# Reshaping an antibody interface against a BrnT family toxin

The target was a BrnT family toxin from Acetobacteraceae. The site spanned helices, strands and loops, mixing charged side chains with hydrophobic patches and exposed backbone.

Target sequence: MTATHHAFDWHDEKSAACLAIRGFDFIYAARIFLGEVIEREDTRKDYGETRIQAVGMIEGCRYMVVYTRRGDVTWIISARRMHGKEWKKWQG

Starting antibody Fv: VH: QVQLVQSGAEVKKPGASVKVSCKASGYTSTNFELNWVRQAPGQGLEWMGEITAEPDDTYYDEKFQGRVTMTRDTSISTAYMELSRLRSDDTAVYYCAREIIRYDEYETYWGQGTTVTVSS VL: DIQMTQSPSFLSASVGDRVTITCRASQSIGILLAWYQQKPEKAPKRLIYKATSLQSGVPSRFSGSGSGTEFTLTISSLQPEDFATYYCQQDDDVPYTFGQGTKLEIK

In silico complex, binder last:
Amino acid sequence: MTATHHAFDWHDEKSAACLAIRGFDFIYAARIFLGEVIEREDTRKDYGETRIQAVGMIEGCRYMVVYTRRGDVTWIISARRMHGKEWKKWQG
Amino acid sequence: QVQLVQSGAEVKKPGASVKVSCKASGYTSTNFELNWVRQAPGQGLEWMGEITAEPDDTYYDEKFQGRVTMTRDTSISTAYMELSRLRSDDTAVYYCAREIIRYDEYETYWGQGTTVTVSS
Amino acid sequence: DIQMTQSPSFLSASVGDRVTITCRASQSIGILLAWYQQKPEKAPKRLIYKATSLQSGVPSRFSGSGSGTEFTLTISSLQPEDFATYYCQQDDDVPYTFGQGTKLEIK
Repeated sequence: MTATHHAFDWHDEKSAACLAIRGFDFIYAARIFLGEVIEREDTRKDYGETRIQAVGMIEGCRYMVVYTRRGDVTWIISARRMHGKEWKKWQG
Repeated sequence: QVQLVQSGAEVKKPGASVKVSCKASGYTSTNFELNWVRQAPGQGLEWMGEITAEPDDTYYDEKFQGRVTMTRDTSISTAYMELSRLRSDDTAVYYCAREIIRYDEYETYWGQGTTVTVSS
Repeated sequence: DIQMTQSPSFLSASVGDRVTITCRASQSIGILLAWYQQKPEKAPKRLIYKATSLQSGVPSRFSGSGSGTEFTLTISSLQPEDFATYYCQQDDDVPYTFGQGTKLEIK
């Protein structure tokens, strides 16, 4: 069986910073892709690449993961926990 | 290993401001997130706000919006909560707290509390 | 803002009793609820996180249950050191509100 979002990469220093500041790394954050996610292209800035904001859940908590596509690889740029008010606005 | 040590007790008059400090030690990073909680004498716990890291954002309970400012000086691993236009009902113990939702455990650290007394 | 209501506000019990404290949220918070114990002149101590998970170092006589809007903290056999005030706190959305507290006193 081959999962569509099973190929992930990132800059190691960004994942380590997330772990130190927020208590989880990008390996953990990638788990949102095991369930249902809501995705939106981030067009608010020109980053020189297409960035996707993905929102999903891990063990009852909501997370936002920002990534870009590099071939078949989901390249994770950042991850954070999402407040309930933000989640409601995201859906709406 | 993580410790949060707060500044000492303060006595203030109505209309003044107070700035409570919270020094963190035992972290491997000087960039850290904190919550502030207060408790009036004989009353329950009241969440005041948080300051996050990367990005540095603040979230305040609307009750304190416009009177509270939460800041951080990473060069000395210290966070601050400043409450302005003090009233007698701001008399309380003020706590800083770091509560981290880690993937492998929940870590919880509280400062010892700072008593602020507002009286004329 | 999410309102948290605890019941009862006051409880008198004897050592060895089973006690139950409930907490109700004004809207669903999933499992994002914590329970705290606070003794006089001390900072609160977290007992339970994510509604049912026991914080490291907390005795197994403490347990949590519930999801959505209704939550319960249970102490299966009350010990002398358990006389304290207990608070729930929702961890779903800012402001992260607390319940008003339940004071547990010795009978």

All structures and outcomes here were computed predictions, not laboratory measurements. Antibody residues are marked HC (heavy chain) or LC (light chain) and numbered sequentially along each chain, while unmarked residues belong to the target. CDRs are the antibody's binding loops.

## Step 1: leucine in place of both HC Tyr103 and LC Tyr96

In the starting design, HC Tyr103 in CDR-H3 lay against Leu19, Phe24 and Tyr28 and shared a backbone hydrogen bond with Gly23. LC Tyr96 in CDR-L3 hydrogen-bonded to His83.

The two leucines were predicted to be damaging, and the antibody could not be placed reliably. Leucine lacks tyrosine's ring and hydroxyl, a loss that might have mattered at either position.

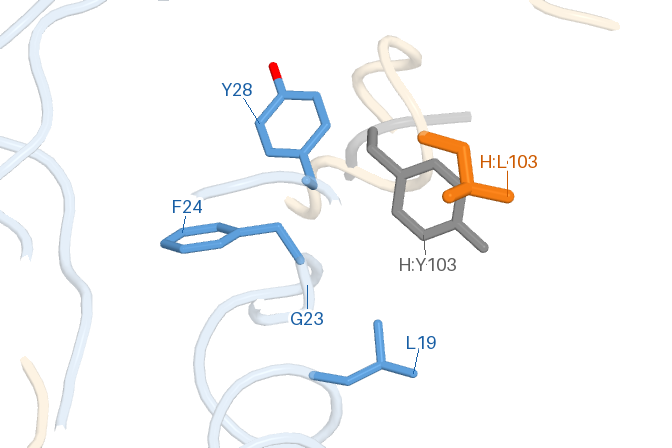
Leucine (orange) in place of HC Tyr103 (gray), with target Leu19, Gly23, Phe24 and Tyr28 in blue. The close-ups each come from a single predicted structure, whose polar contacts are dashed; the text goes by what most predictions agree on, which may be fewer bonds.

## Step 2: lysine in place of HC Arg102, valine in place of HC Tyr103

HC Arg102 rested on Gly23, while its CDR-H3 neighbour HC Tyr103 covered Leu19, Phe24 and Tyr28.

Compared with the start, this pair was predicted to be damaging. No dependable arrangement emerged. Lysine preserved the charge, so altered side-chain shapes may have been responsible.

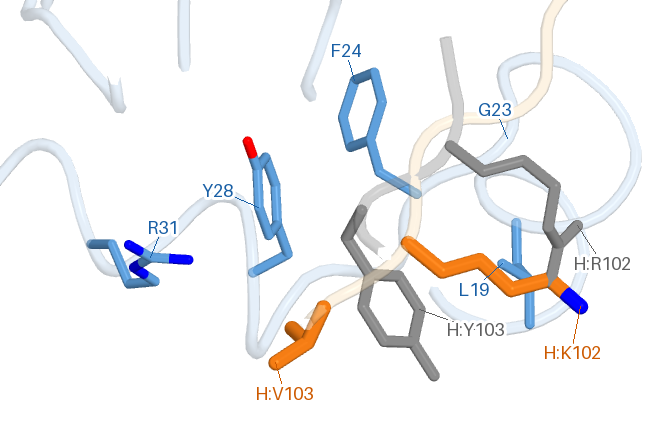
Lysine in place of HC Arg102 and valine in place of HC Tyr103, with target Leu19, Gly23, Phe24 and Tyr28.

## Step 3: alanine in place of LC Lys50, asparagine in place of LC Tyr96

LC Lys50 in CDR-L2 formed a salt bridge with Glu59 and hydrogen-bonded to its backbone. LC Tyr96 bonded to His83.

These changes were predicted to be severely damaging, leaving the complex uncertain. Disturbing two separate polar attachments at once was perhaps too costly.

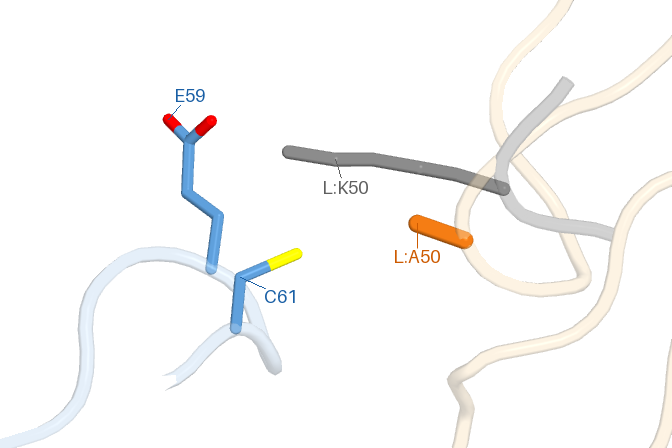
Alanine in place of LC Lys50, with target Glu59 and Cys61.

## Step 4: threonine in place of HC Ile101, tyrosine in place of LC Asp93

HC Ile101 in CDR-H3 grazed Arg22, Gly23, Cys61 and Arg81. LC Asp93 in CDR-L3 lay along His83, Gly84 and Lys85, hydrogen-bonding to the backbone of the latter two.

A damaging effect was predicted, with no trustworthy structure. A bulky ring may have been unable to reproduce aspartate's close backbone bonds, although threonine could also have contributed.

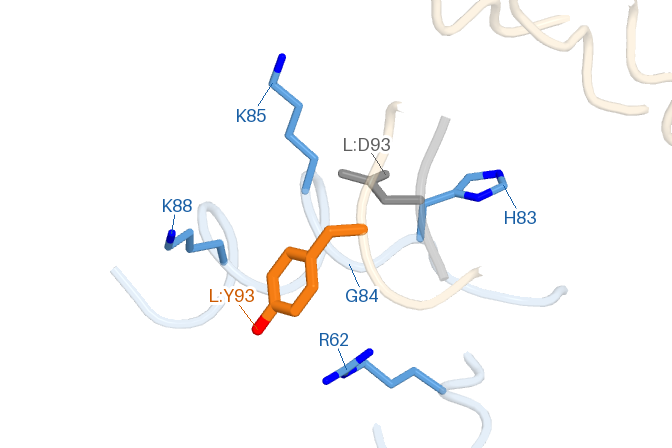
Tyrosine in place of LC Asp93, with target His83, Gly84 and Lys85.

## Step 5: isoleucine in place of HC Glu54, methionine in place of LC Asp91

HC Glu54 in CDR-H2 touched Ile21 and bonded through its backbone to Arg22. LC Asp91 in CDR-L3 held Arg81 through a salt bridge and a backbone hydrogen bond.

The hydrophobic replacements were predicted to be strongly damaging, so the start remained the best design so far. New contacts could not be assigned, but depriving Arg81 of its acidic partner was a plausible cost.

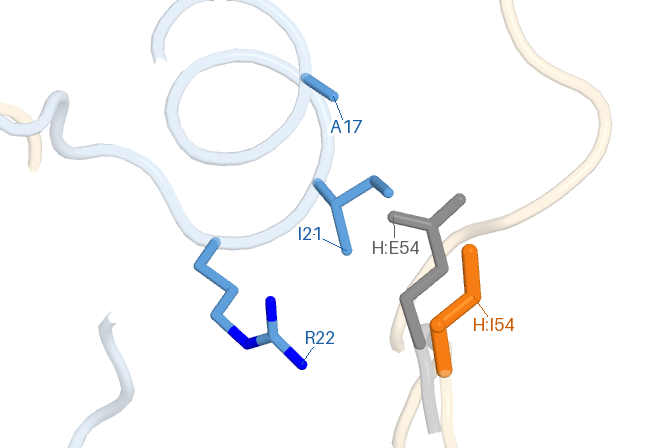
Isoleucine in place of HC Glu54, with target Ala17, Ile21 and Arg22.

## Step 6: lysine in place of HC Asn31, asparagine in place of HC Tyr103

HC Asn31 in CDR-H1 only brushed Ile21, whereas HC Tyr103 engaged Leu19, Gly23, Phe24 and Tyr28.

This combination was predicted to be advantageous and became the best design so far. HC Lys31 still just brushed Ile21, and HC Asn103 had no lasting contact. Instead, HC Ser29 met Ala20, while HC Glu33 gained a backbone bond with Ile21 and contact with Arg22. HC Glu54 left Ile21, HC Arg102 left Gly23, and LC Lys50 lost its salt bridge to Glu59. The antibody seemingly resettled with CDR-H1 closer to the target.

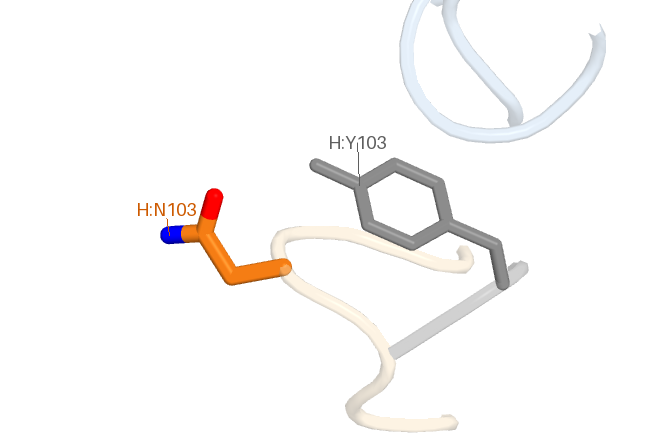
Asparagine in place of HC Tyr103, with the old binder overlaid on the new pose and no target residue near enough to draw.

## Step 7: leucine in place of HC Glu99, threonine in place of LC Asp93

HC Glu99 in CDR-H3 lightly touched Arg22 and Gly23. LC Asp93 now formed a salt bridge with Lys85, besides bonding to the Gly84 and Lys85 backbone.

Against the new best design, these changes were predicted to be highly damaging, and the placement became unreliable. Removing two acids near basic target residues probably spoiled the charge match.

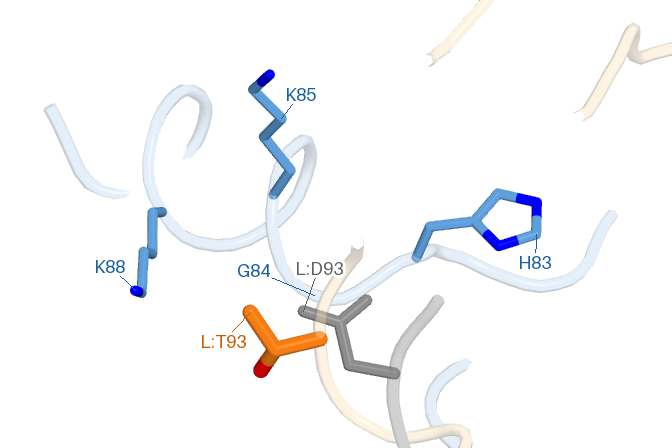
Threonine in place of LC Asp93, with target His83, Gly84 and Lys85.

## Step 8: histidine in place of HC Ile100, tyrosine in place of LC Val94

HC Ile100 in CDR-H3 skimmed Leu19 and Gly23. LC Val94 in CDR-L3 sat against His83, its backbone bonded to Lys85.

Introducing the two rings was predicted to be severely damaging. Without a credible complex to inspect, crowding at either position remained only a possible explanation.

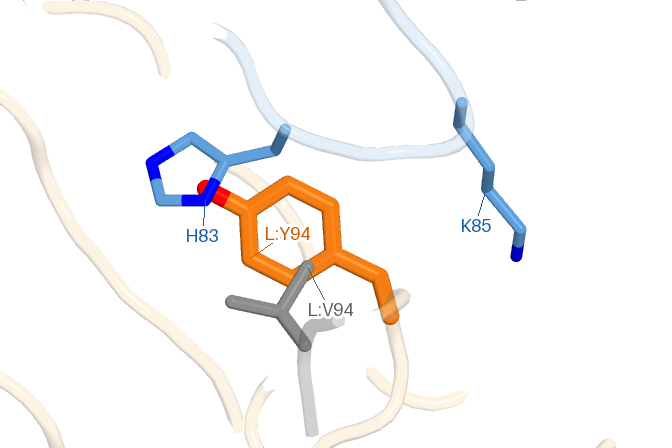
Tyrosine in place of LC Val94, with target His83 and Lys85.

## Step 9: tyrosine in place of HC Pro55, phenylalanine in place of HC Tyr59

Within CDR-H2, HC Pro55 made glancing contact with Arg22 and Arg80, and HC Tyr59 leaned on His83.

The pair was predicted to be very damaging and gave no clear binding geometry. The modest earlier contacts did not explain this, though proline may have maintained the loop's shape.

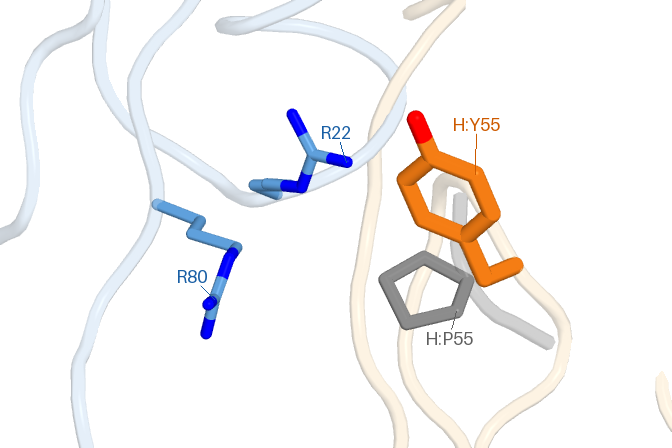
Tyrosine in place of HC Pro55, overlaid on the earlier design's pose, with target Arg22 and Arg80.

## Step 10: asparagine in place of HC Lys31, aspartate in place of HC Thr108

HC Lys31, here returned to its original identity, had scarcely reached Ile21. HC Thr108 in CDR-H3 had no consistent target partner.

The changes were predicted to be tolerated, making essentially no difference, and were not kept. HC Asn31 grazed Ala20 and Ile21, while HC Asp108 remained unengaged. This suggested that step 6 owed more to HC Asn103 than to the lysine.

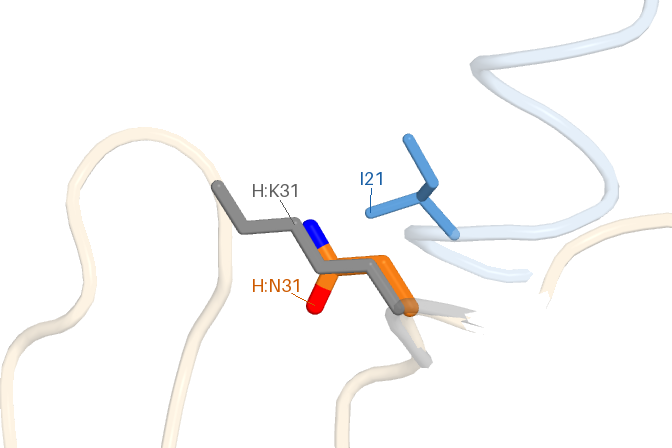
Asparagine in place of HC Lys31, with target Ile21.

## Step 11: glutamate in place of LC Asp93, tryptophan in place of LC Tyr96

LC Asp93 gripped Gly84 and Lys85, and nearby LC Tyr96 hydrogen-bonded to His83.

Together, the replacements were predicted to be strongly damaging, with no convincing fit. Charge and aromatic character survived, so the extra length or bulk may have disrupted CDR-L3's geometry.

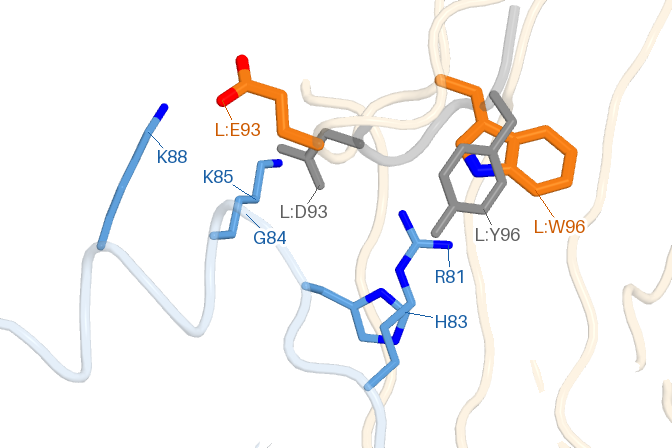
Glutamate in place of LC Asp93 and tryptophan in place of LC Tyr96, with target Arg81, His83, Gly84 and Lys85.

## Step 12: glycine in place of HC Asp104, alanine in place of HC Thr108

In CDR-H3, HC Asp104 formed a salt bridge with Arg31, while HC Thr108 made no persistent contact.

The smaller residues were predicted to be advantageous, and both were carried forward. Neither engaged the target steadily, but HC Tyr106 now settled against Tyr28 and Glu59. A more flexible or less crowded loop may have allowed packing worth more than the lost salt bridge.

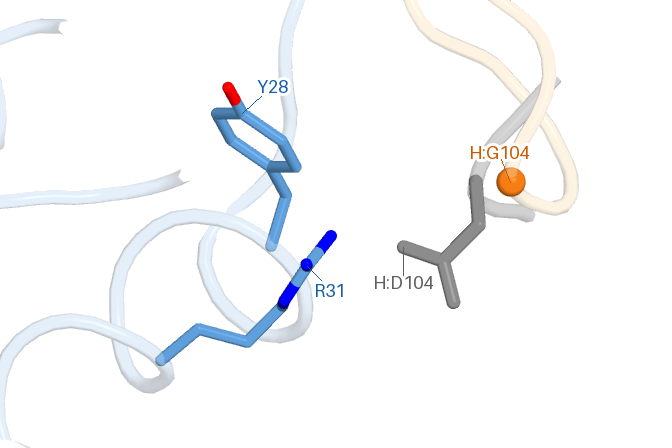
Glycine in place of HC Asp104, with target Tyr28 and Arg31.

## Step 13: methionine in place of HC Arg98, tryptophan in place of LC Val94

HC Arg98 in CDR-H3 hydrogen-bonded to the backbone of Ala20 and Ile21. LC Val94 contacted His83 and Lys85.

Relative to the best design so far, the result was predicted to be severely damaging. HC Met98 disengaged. LC Trp94 retained valine's contacts and added Glu86, and LC Tyr96 pressed against His83. However, HC Glu33 lost its packing with Arg22, HC Tyr59 left His83, and LC Asp93 lost its Lys85 salt bridge. The added packing apparently could not repay these losses.

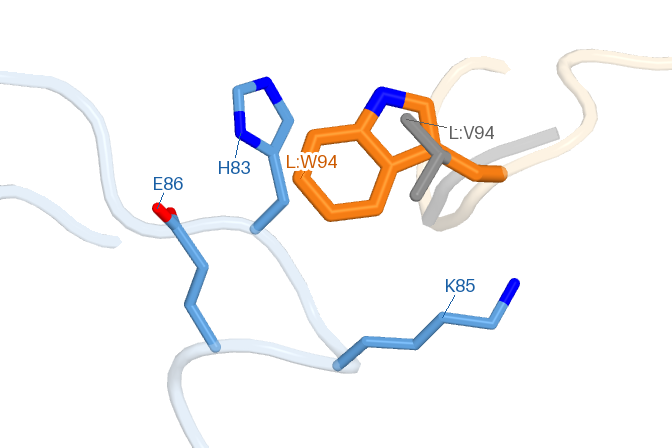
Tryptophan in place of LC Val94, with target His83, Lys85 and Glu86.

## Step 14: valine in place of HC Tyr27, asparagine in place of LC Asp93

HC Tyr27 in CDR-H1 rested against Leu19. LC Asp93 bonded to the Gly84 and Lys85 backbone and paired with Lys85's charge.

These changes were predicted to be highly damaging, leaving the interface unresolved. Asparagine resembles aspartate but is neutral, so lost charge, reduced packing at Leu19, or both could have been responsible.

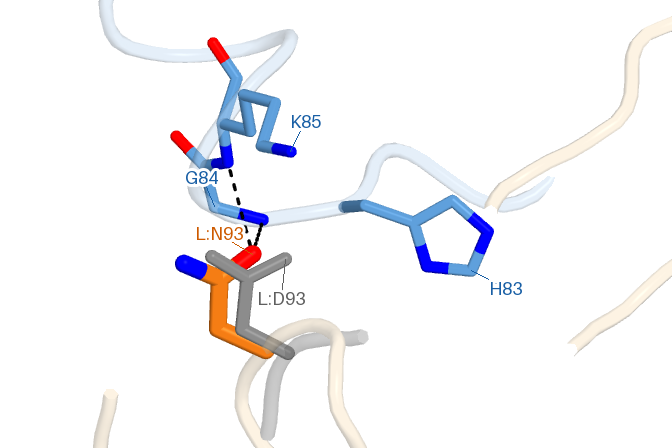
Asparagine in place of LC Asp93, with target His83, Gly84 and Lys85.

## Step 15: asparagine in place of both HC Glu54 and HC Thr58

In CDR-H2, HC Glu54 bonded through its backbone to Arg22, while HC Thr58 had no regular target contact.

The two asparagines were predicted to be advantageous and were kept. Neither held a stable contact. HC Ala53 also lost its bond to Arg22, HC Tyr59 its packing with His83, and HC Arg98 its bond to Ile21. The contacts did not explain the improvement.

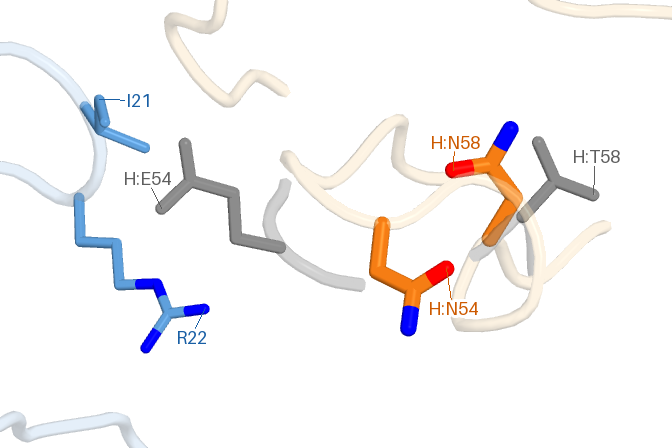
Asparagine in place of HC Glu54 and HC Thr58, with target Ile21 and Arg22.

## The resulting design

Step 15 gave the best design overall, predicted to be far better than the start, with a confidently modelled interface. It carried HC Lys31, HC Asn54, HC Asn58, HC Asn103, HC Gly104 and HC Ala108, with LC unchanged.

Final sequence: VH: QVQLVQSGAEVKKPGASVKVSCKASGYTSTKFELNWVRQAPGQGLEWMGEITANPDDNYYDEKFQGRVTMTRDTSISTAYMELSRLRSDDTAVYYCAREIIRNGEYEAYWGQGTTVTVSS VL: DIQMTQSPSFLSASVGDRVTITCRASQSIGILLAWYQQKPEKAPKRLIYKATSLQSGVPSRFSGSGSGTEFTLTISSLQPEDFATYYCQQDDDVPYTFGQGTKLEIK

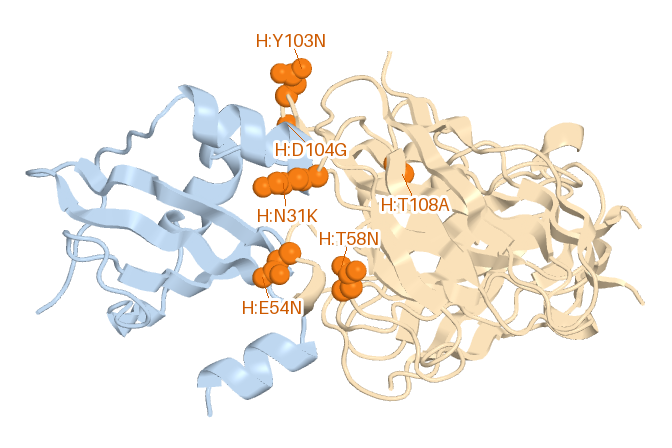
The whole complex, with the target pale blue, the binder pale orange and side chains differing from the start as orange spheres.

## What this target wants from a binder

The predictions favored a closely fitted CDR-L3 along Arg81 and His83 to Lys85. LC Asp91 and LC Asp92 supplied backbone bonds, LC Asp93 a short acid, and LC Val94 a compact hydrophobic side chain. LC Ile31, LC Leu32 and LC Lys50 covered Glu59 to Cys61.

Around Leu19 to Tyr28, they favored aromatic HC Tyr27 on Leu19, acidic HC Glu33 at Arg22, and HC Arg98 donating a hydrogen bond to Ala20's backbone. Hydrophobic HC Ile101 met Phe24 and Tyr28, while HC Tyr106 bridged Tyr28 and Glu59. The small HC Asn103 and HC Gly104 seemed to help indirectly.

The predictions argued against replacing LC Asp93 or LC Tyr96, enlarging LC Val94, or trading charged contacts for hydrophobic ones. Because changes always came in pairs, these cautions rested on recurring patterns, not isolated effects.